Client: The target is a DUF192 domain-containing protein from Cerasicoccus: MTIGDQQIRVQLAIKQEEQQRGLMFRQTLAENDGMLFIFSRPESRSFWMRNVDLPLDVGYINPEGVLREVYPMYPHDENSVPSRGSDIQYVLEMNQDWYQEHKVFPGAKIDIALIADAMKDRGFNPAQFGMPDQ

The starting minibinder is: MKLVISYDYSNPELVSRQMTPEKMRKWAEAIAEFLRERGVPAEFRDNGRAAEIVADISSESSRTGEISGERVSTVDFAESLTLAGYRIVD

In silico complex, binder last:
């Protein structure tokens, strides 16, 4: 998938157990690999690094697929990093400093139609997540 | 005319989200470089209290830049930078 003009490879976290585990216990993450968390509705979100060994950045994304916020997260830090916005429907975790190094700033967009197709391949109905079916 | 974008080192919302002065400086340097690559004259500066980007938006071409293949006003870009402040200076 793409974010802005950058090609990335993401693992989708859609089921609650996938989202609760996240990247816990992972020892490596390739430079352009990440995890995309997909929620059923827009809300305020808070992420933490309990049991996460990798240094990460968290990107908070609104329902239109627009990146709104990026913050660093440090291994094993159990202090939550809350979104400032209350309309967060996607969260993209990448290696720490990835956003700044690849010049992916707030305003960058993800391709929601592509994500919806990937969700269908996993047996989910994108409409139940407020996504277009087309 | 100048657009000044500032990451204030003492902003409690940035500090509480572990945006250290070092991280803010790296972000500001990356933003300045990004603007320059898109035809907007821009310089990074650190005044000891904030990491700042000073963009020259005097010309029409410098008031817009390309983000993700789309033309975006430089002021709208600055507005999208969550928890950064900006001001326009004549």
């Amino acid at each position: 998938m793409t974010i802005g003009d950058q090609q990335i490879r993401v693992q989708l976290a859609i089921k609650q157990e996938e989202q609760q585990r996240g990247l816990m216990f992972r020892q490596t993450l390739a430079e352009n690999d990440g995890m995309l968390f997909i929620f059923s509705r827009p809300e305020s979100r808070s992420f933490w690094m309990r049991n996460v060994d990798l240094p990460l950045d968290v990107g908070y994304i609104n329902p239109e697929g627009v990146l709104r916020e990026v913050y660093p997260m440090y291994p094993h830090d159990e202090n939550s990093v809350p979104s400032r916005g209350s309309d967060i429907q996607y969260v993209l975790e990448m290696n720490q400093d990835w956003y700044q190094e690849h010049k992916v700033f707030p305003g960058a967009k993800i391709d929601i139609a592509l994500i919806a197709d990937a969700m269908k391949d996993r047996g989910f109905n994108p409409a139940q997540f407020g996504m277009p079916d087309q | 005319m100048k657009l000044v974008i500032s990451y204030d080192y003492s902003n409690p919302e940035l500090v509480s989200r572990q945006m250290t002065p070092e991280k803010m400086r790296k972000w500001a340097e990356a933003i300045a470089e990004f603007l320059r690559e898109r035809g907007v004259p821009a310089e990074f500066r650190d005044n000891g209290r904030a990491a700042e980007i000073v963009a020259d938006i005097s010309s029409e071409s410098s008031r817009t830049g390309e983000i993700s293949g789309e033309r975006v006003s430089t002021v709208d870009f600055a507005e999208s930078l969550t928890l950064a402040g900006y001001r326009i200076v004549d």

Consultant: All structures and outcomes here are computed, not measured, with each effect coming from a comparison of predicted interfaces.

Client: What does p.Arg17Gln/p.Lys23His do to the binder?

Consultant: It is predicted to be harmful. In the first helix, Arg17 lies against target Tyr71, Val81 and Pro82; glutamine keeps Tyr71 and a hydrogen bond to Pro82's backbone, but loses the other packing. In the second helix, His23 gives up lysine's hydrogen bond to target Gln96 and salt bridge to Asp97. Either shortened side chain could be responsible.

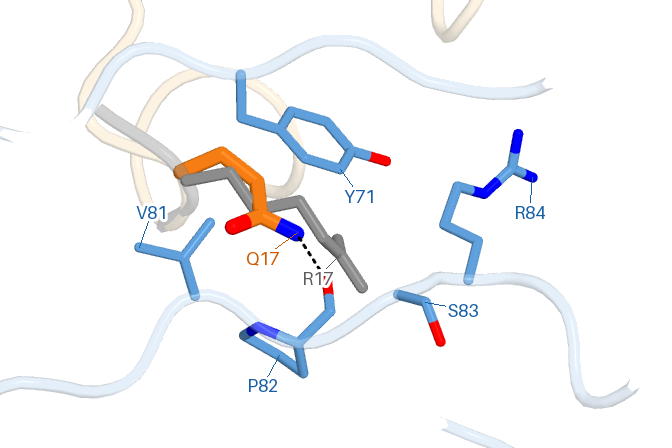
The p.Arg17Gln site beside target Tyr71, Val81 and Pro82, with the old side chain gray, the new one orange and target residues blue. In every panel, a dashed line is a polar contact in that particular model; the description keeps to bonds found in a majority of the models.

Client: And p.Glu13Pro/p.Phe34Arg?

Consultant: A large predicted loss, with no reliable placement of the binder. Glu13 pairs with target Arg84, and Phe34 rests against target Lys103 and Phe105. Proline removes that charge and may disturb the first helix, while arginine would bring positive charge near Lys103.

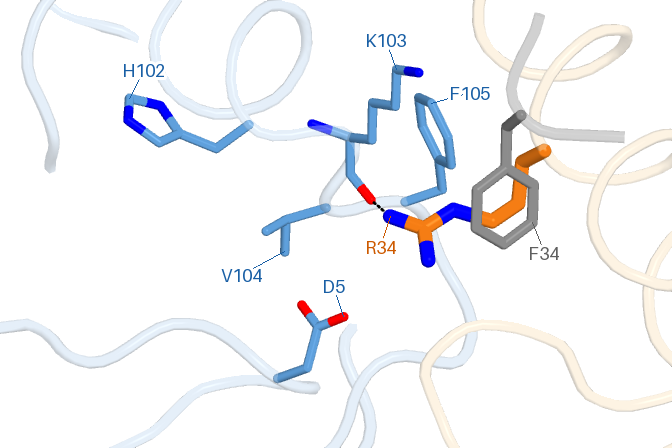
The p.Phe34Arg site with target Lys103 and Phe105.

Client: How about p.Arg38Lys/p.Leu81Tyr?

Consultant: Predicted binding is much weaker. Position 38 makes no lasting target contact either way. Loop residue Tyr81 reaches beyond target Pro106 to Arg68 and Gly107, but binder Phe77 loses target Phe105, and binder Thr82 loses its hydrogen bond to Arg68's backbone. The ring may displace its neighbors.

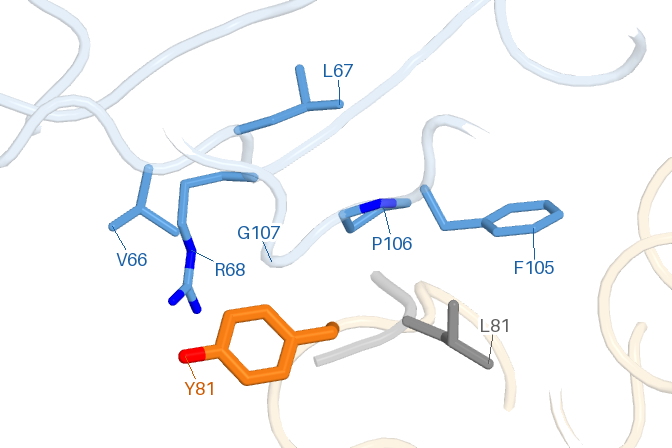
The p.Leu81Tyr site with target Arg68, Pro106 and Gly107.

Client: What about p.Phe34Tyr/p.Arg38Lys?

Consultant: It is predicted to be harmless, though no improvement, so the starting design stays. Tyrosine preserves the ring's contacts with target Lys103 and Phe105. Since Lys38 is tolerated here, Tyr81 probably explains the previous loss.

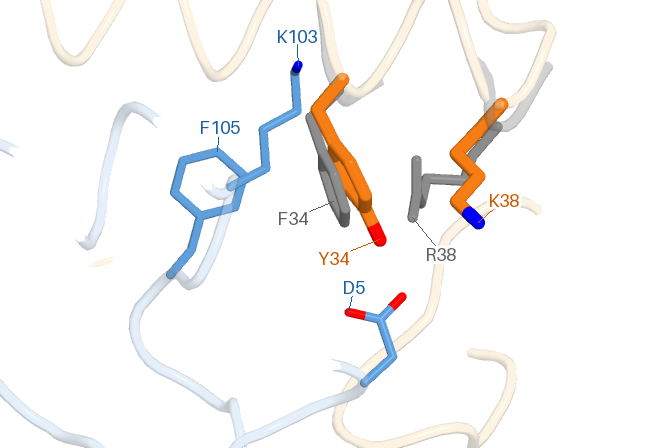
The p.Phe34Tyr/p.Arg38Lys sites with target Asp5, Lys103 and Phe105.

Client: And p.Arg17Ala/p.Leu81Phe?

Consultant: That is predicted to destabilize the complex severely, leaving the binding geometry uncertain. Alanine is presumably too short to span target Tyr71, Val81 and Pro82, while phenylalanine adds bulk by target Pro106.

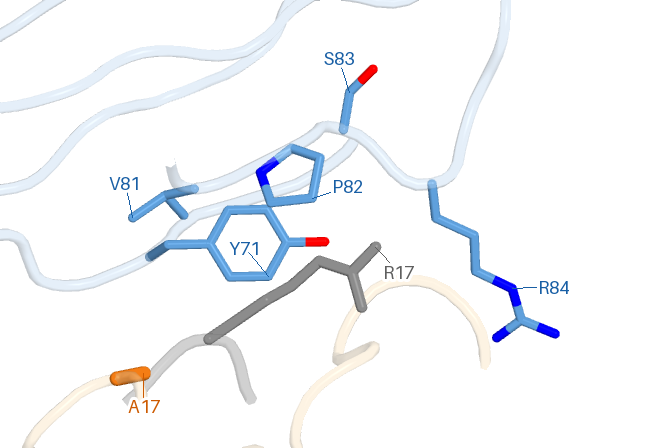
The p.Arg17Ala site with target Tyr71, Val81 and Pro82.

Client: How does p.Arg17Lys/p.Glu37Asp/p.Ser68His fare?

Consultant: Predicted binding is weaker. Asp37 retains the salt bridge to target Lys103, and His68, in a loop, adds target Ala108 to its Gly4 contact. Lys17, like glutamine, loses packing against target Val81 and Pro82. Charge alone may not replace arginine's broad, flat tip, though the swaps are not separated.

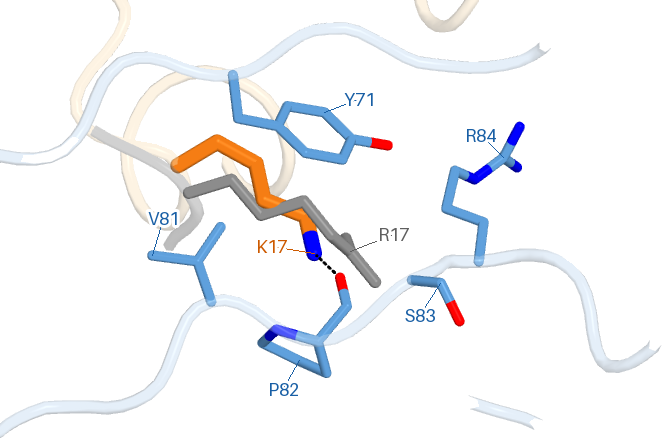
The p.Arg17Lys site with target Tyr71, Val81 and Pro82.

Client: What happens with p.Glu33Ile/p.Leu81Phe?

Consultant: This variant is predicted to be damaging. Ile33, in the second helix, still touches target Lys103 but cannot form the salt bridge. Phe81 gains target Phe105, yet binder Thr82 loses its hydrogen bond to target Arg68, as it does beside Tyr81. Both changes may contribute.

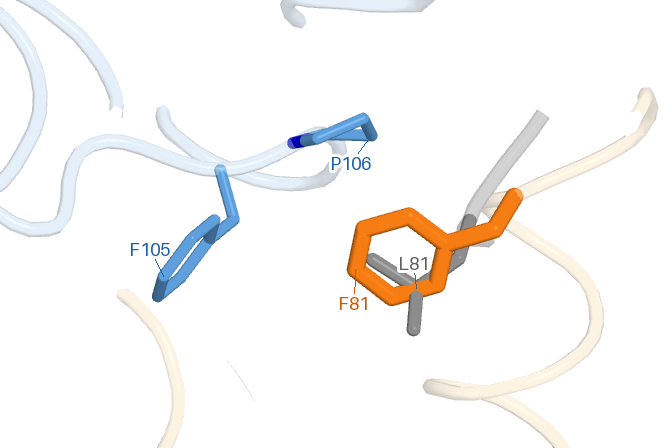
The p.Leu81Phe site with target Phe105 and Pro106.

Client: And p.Ser6Thr/p.Ile67Tyr?

Consultant: A predicted gain, making this the best design so far, and both swaps carry forward. Neither strand position touches the target consistently, before or after, so the contacts do not explain it.

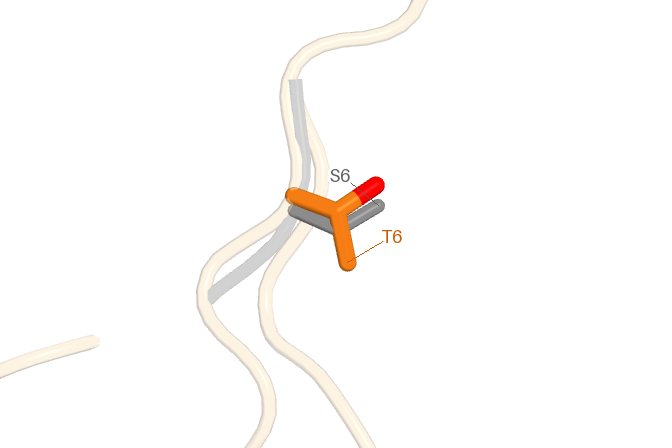
The p.Ser6Thr site, with no target residue close enough to draw.

Client: On that design, what does p.Ala30Val/p.Leu81Pro do?

Consultant: It is predicted to be very harmful, and no trustworthy arrangement emerges. Ala30 sits against target Gln100 and Phe105, where branched valine may not fit. Leu81 only grazes target Phe105 and Pro106, but proline could reshape its loop.

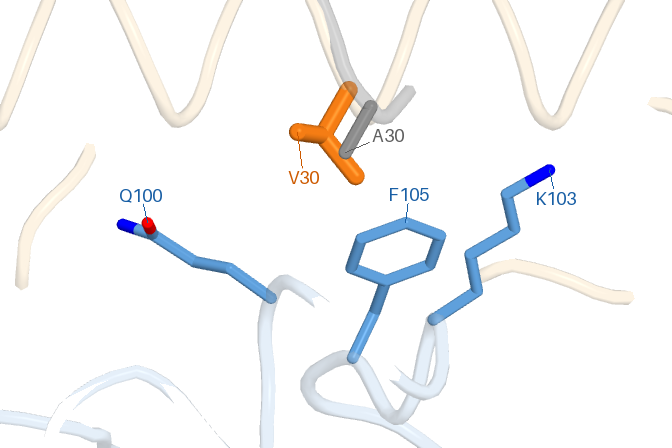
The p.Ala30Val site with target Gln100, Lys103 and Phe105.

Client: How about p.Arg17Trp/p.Thr82Tyr?

Consultant: Predicted binding is far weaker. Trp17 keeps only target Tyr71, losing Val81, Arg84 and the hydrogen bond to Pro82's backbone. Tyr82 reaches target Tyr71 and hydrogen-bonds to Arg84, but surrenders threonine's bond to Arg68. The new contacts apparently cannot make up for the lost ones.

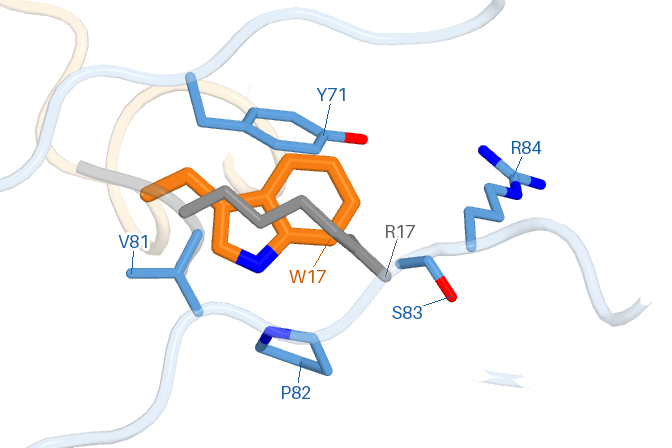
The p.Arg17Trp site with target Tyr71, Val81, Pro82 and Arg84.

Client: And p.Gln18Tyr/p.Glu33Trp?

Consultant: A large predicted loss, with the binder's position unresolved. Loop residue Gln18 lies against target Tyr74 and hydrogen-bonds to Asp77, while Glu33 pairs with target Lys103. Bulky rings probably suit these polar partners poorly, though either swap could dominate.

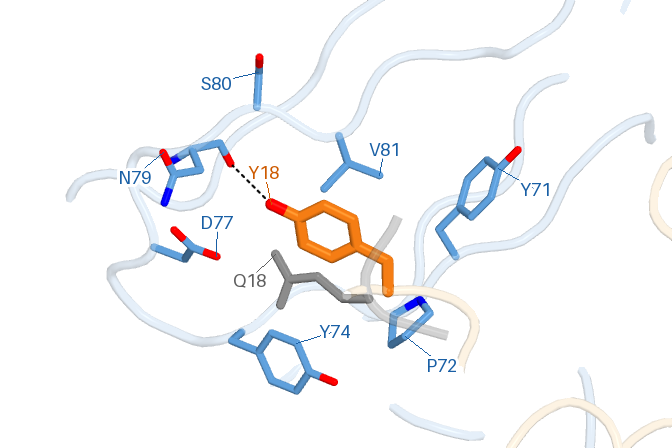
The p.Gln18Tyr site with target Tyr74 and Asp77.

Client: What about p.Gly65Ile/p.Glu66Arg?

Consultant: It is predicted to be advantageous and becomes the best design so far. Neither residue holds a target contact, but neighboring binder Tyr67 now meets target Phe105 and Gly107 and hydrogen-bonds to Phe105's backbone. The pair may help position that strand.

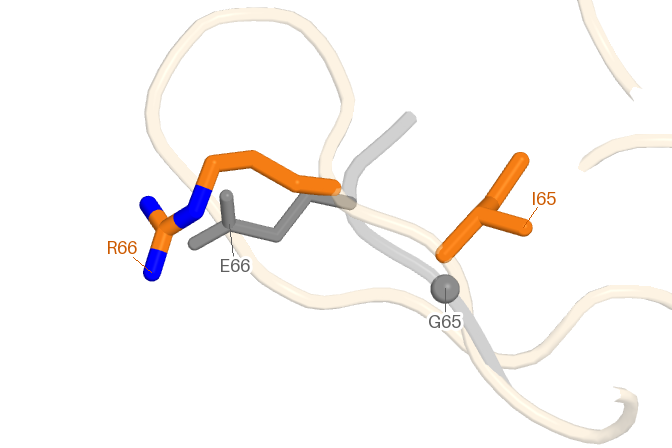
The p.Gly65Ile/p.Glu66Arg sites, with no target residue close enough to draw.

Client: With those kept, what does p.Arg17Pro/p.Phe34Gln/p.Glu70Lys do?

Consultant: It is predicted to be severely damaging, and yields no dependable model of the complex. Proline removes Arg17's long side chain and may bend its helix, glutamine removes the ring beside target Phe105, and Lys70 replaces the acid that pairs with target Lys109. Any of these might suffice.

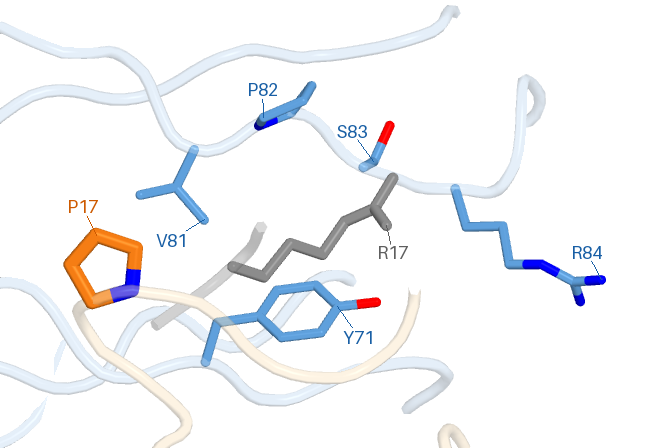
The p.Arg17Pro site, with the variant laid onto the earlier design's pose, beside target Tyr71, Val81 and Pro82.

Client: And p.Pro21Asp/p.Thr64Tyr?

Consultant: It is predicted to be tolerated, with no clear change, and is not carried forward. Neither helix position 21 nor strand position 64 engages the target steadily. Binder Gln18 gains a backbone hydrogen bond to target Tyr74, without evident benefit.

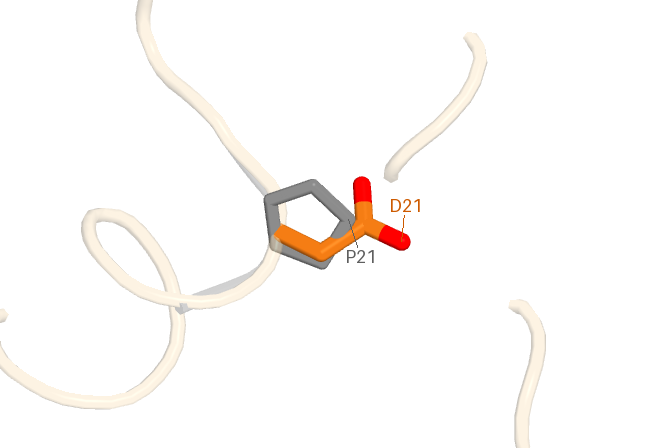
The p.Pro21Asp site, with no target residue close enough to draw.

Client: How does p.Tyr7Phe/p.Thr74Ile/p.Leu83Phe fare?

Consultant: It is predicted to stabilize the complex, giving a new best design so far. Loop residue 83 trades target Tyr71 and Arg84 for Pro106, whose ring is a good partner for an aromatic face. Binder Arg17, Lys26 and Leu81 gain contacts with target Pro82, Gln100 and Phe105, respectively. Phe7 and Ile74 have no steady target contact but could alter the binder's own packing, so the credit stays with the trio.

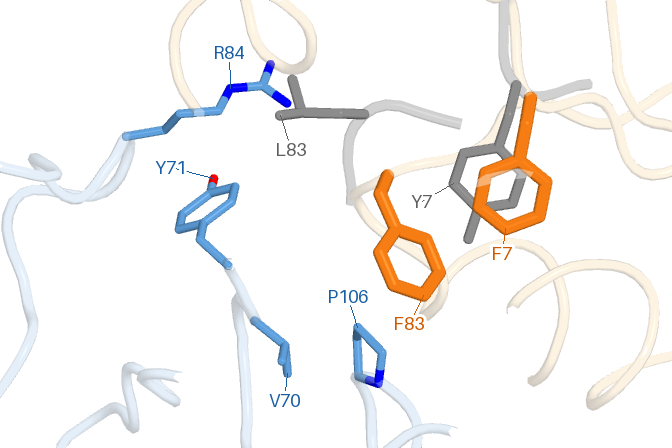
The p.Tyr7Phe/p.Leu83Phe sites with target Tyr71, Arg84 and Pro106.

Client: Starting from there, what about p.Val15Arg/p.Tyr67Leu/p.Ile74Val?

Consultant: A predicted loss. Leu67 gives up tyrosine's hydrogen bond to target Phe105's backbone and its contacts with Phe105, Gly107 and Ala108. The adjoining binder loop also loses hydrogen bonds to target Lys109 and Asp5. Positions 15 and 74 make no lasting contact, so losing tyrosine is the likeliest cause.

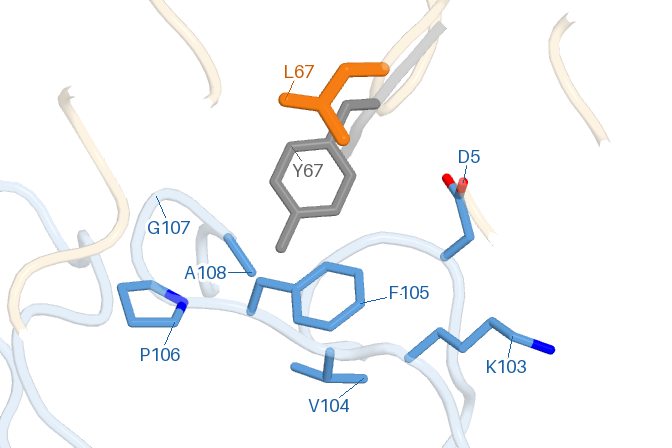
The p.Tyr67Leu site with target Phe105, Gly107 and Ala108.

Client: Which design is best overall?

Consultant: The one carrying p.Ser6Thr/p.Tyr7Phe/p.Gly65Ile/p.Glu66Arg/p.Ile67Tyr/p.Thr74Ile/p.Leu83Phe. Its interface is modelled with confidence, and its predicted binding is far stronger than the starting design's.

Its sequence is: MKLVITFDYSNPELVSRQMTPEKMRKWAEAIAEFLRERGVPAEFRDNGRAAEIVADISSESSRTIRYSGERVSIVDFAESLTFAGYRIVD

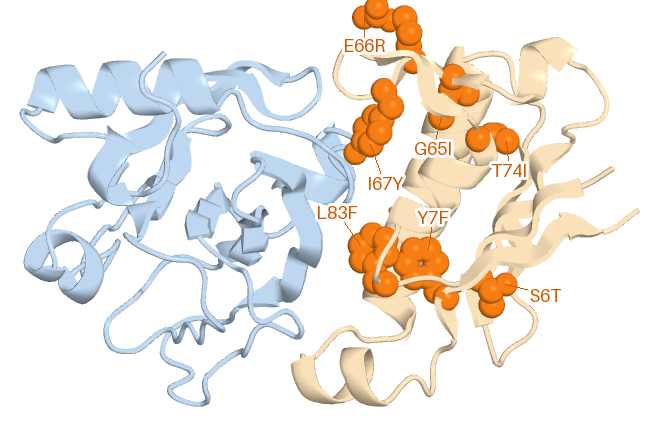
The whole final complex, with the target pale blue, the binder pale orange and side chains that differ from the start as orange spheres.

Client: So what does this target want from a binder?

Consultant: The predictions favor a nonpolar cluster around target Phe105, formed by binder Trp27, Ala30, Ile31, Phe34, Tyr67, Phe77 and Leu81, with Phe83 beside target Pro106. Position 34 accepts phenylalanine or tyrosine, position 30 probably needs to stay small, and tyrosine at 67 offers both a ring and a hydrogen bond.

Around that cluster, they favor matched polar partners: binder Glu13 with target Arg84, Glu33 and Glu37 with target Lys103, Glu70 with target Lys109, Lys23 with target Asp97, and Gln18 with target Asp77. Binder Arg17 and Thr82 bond to the target backbone at Pro82 and Arg68, respectively.

They argue against replacing binder Arg17, putting a ring or proline at 81, or removing the paired charges, although these swaps always come with others. Positions without direct contacts deserve attention too, since they may set how the contacting side chains meet the target.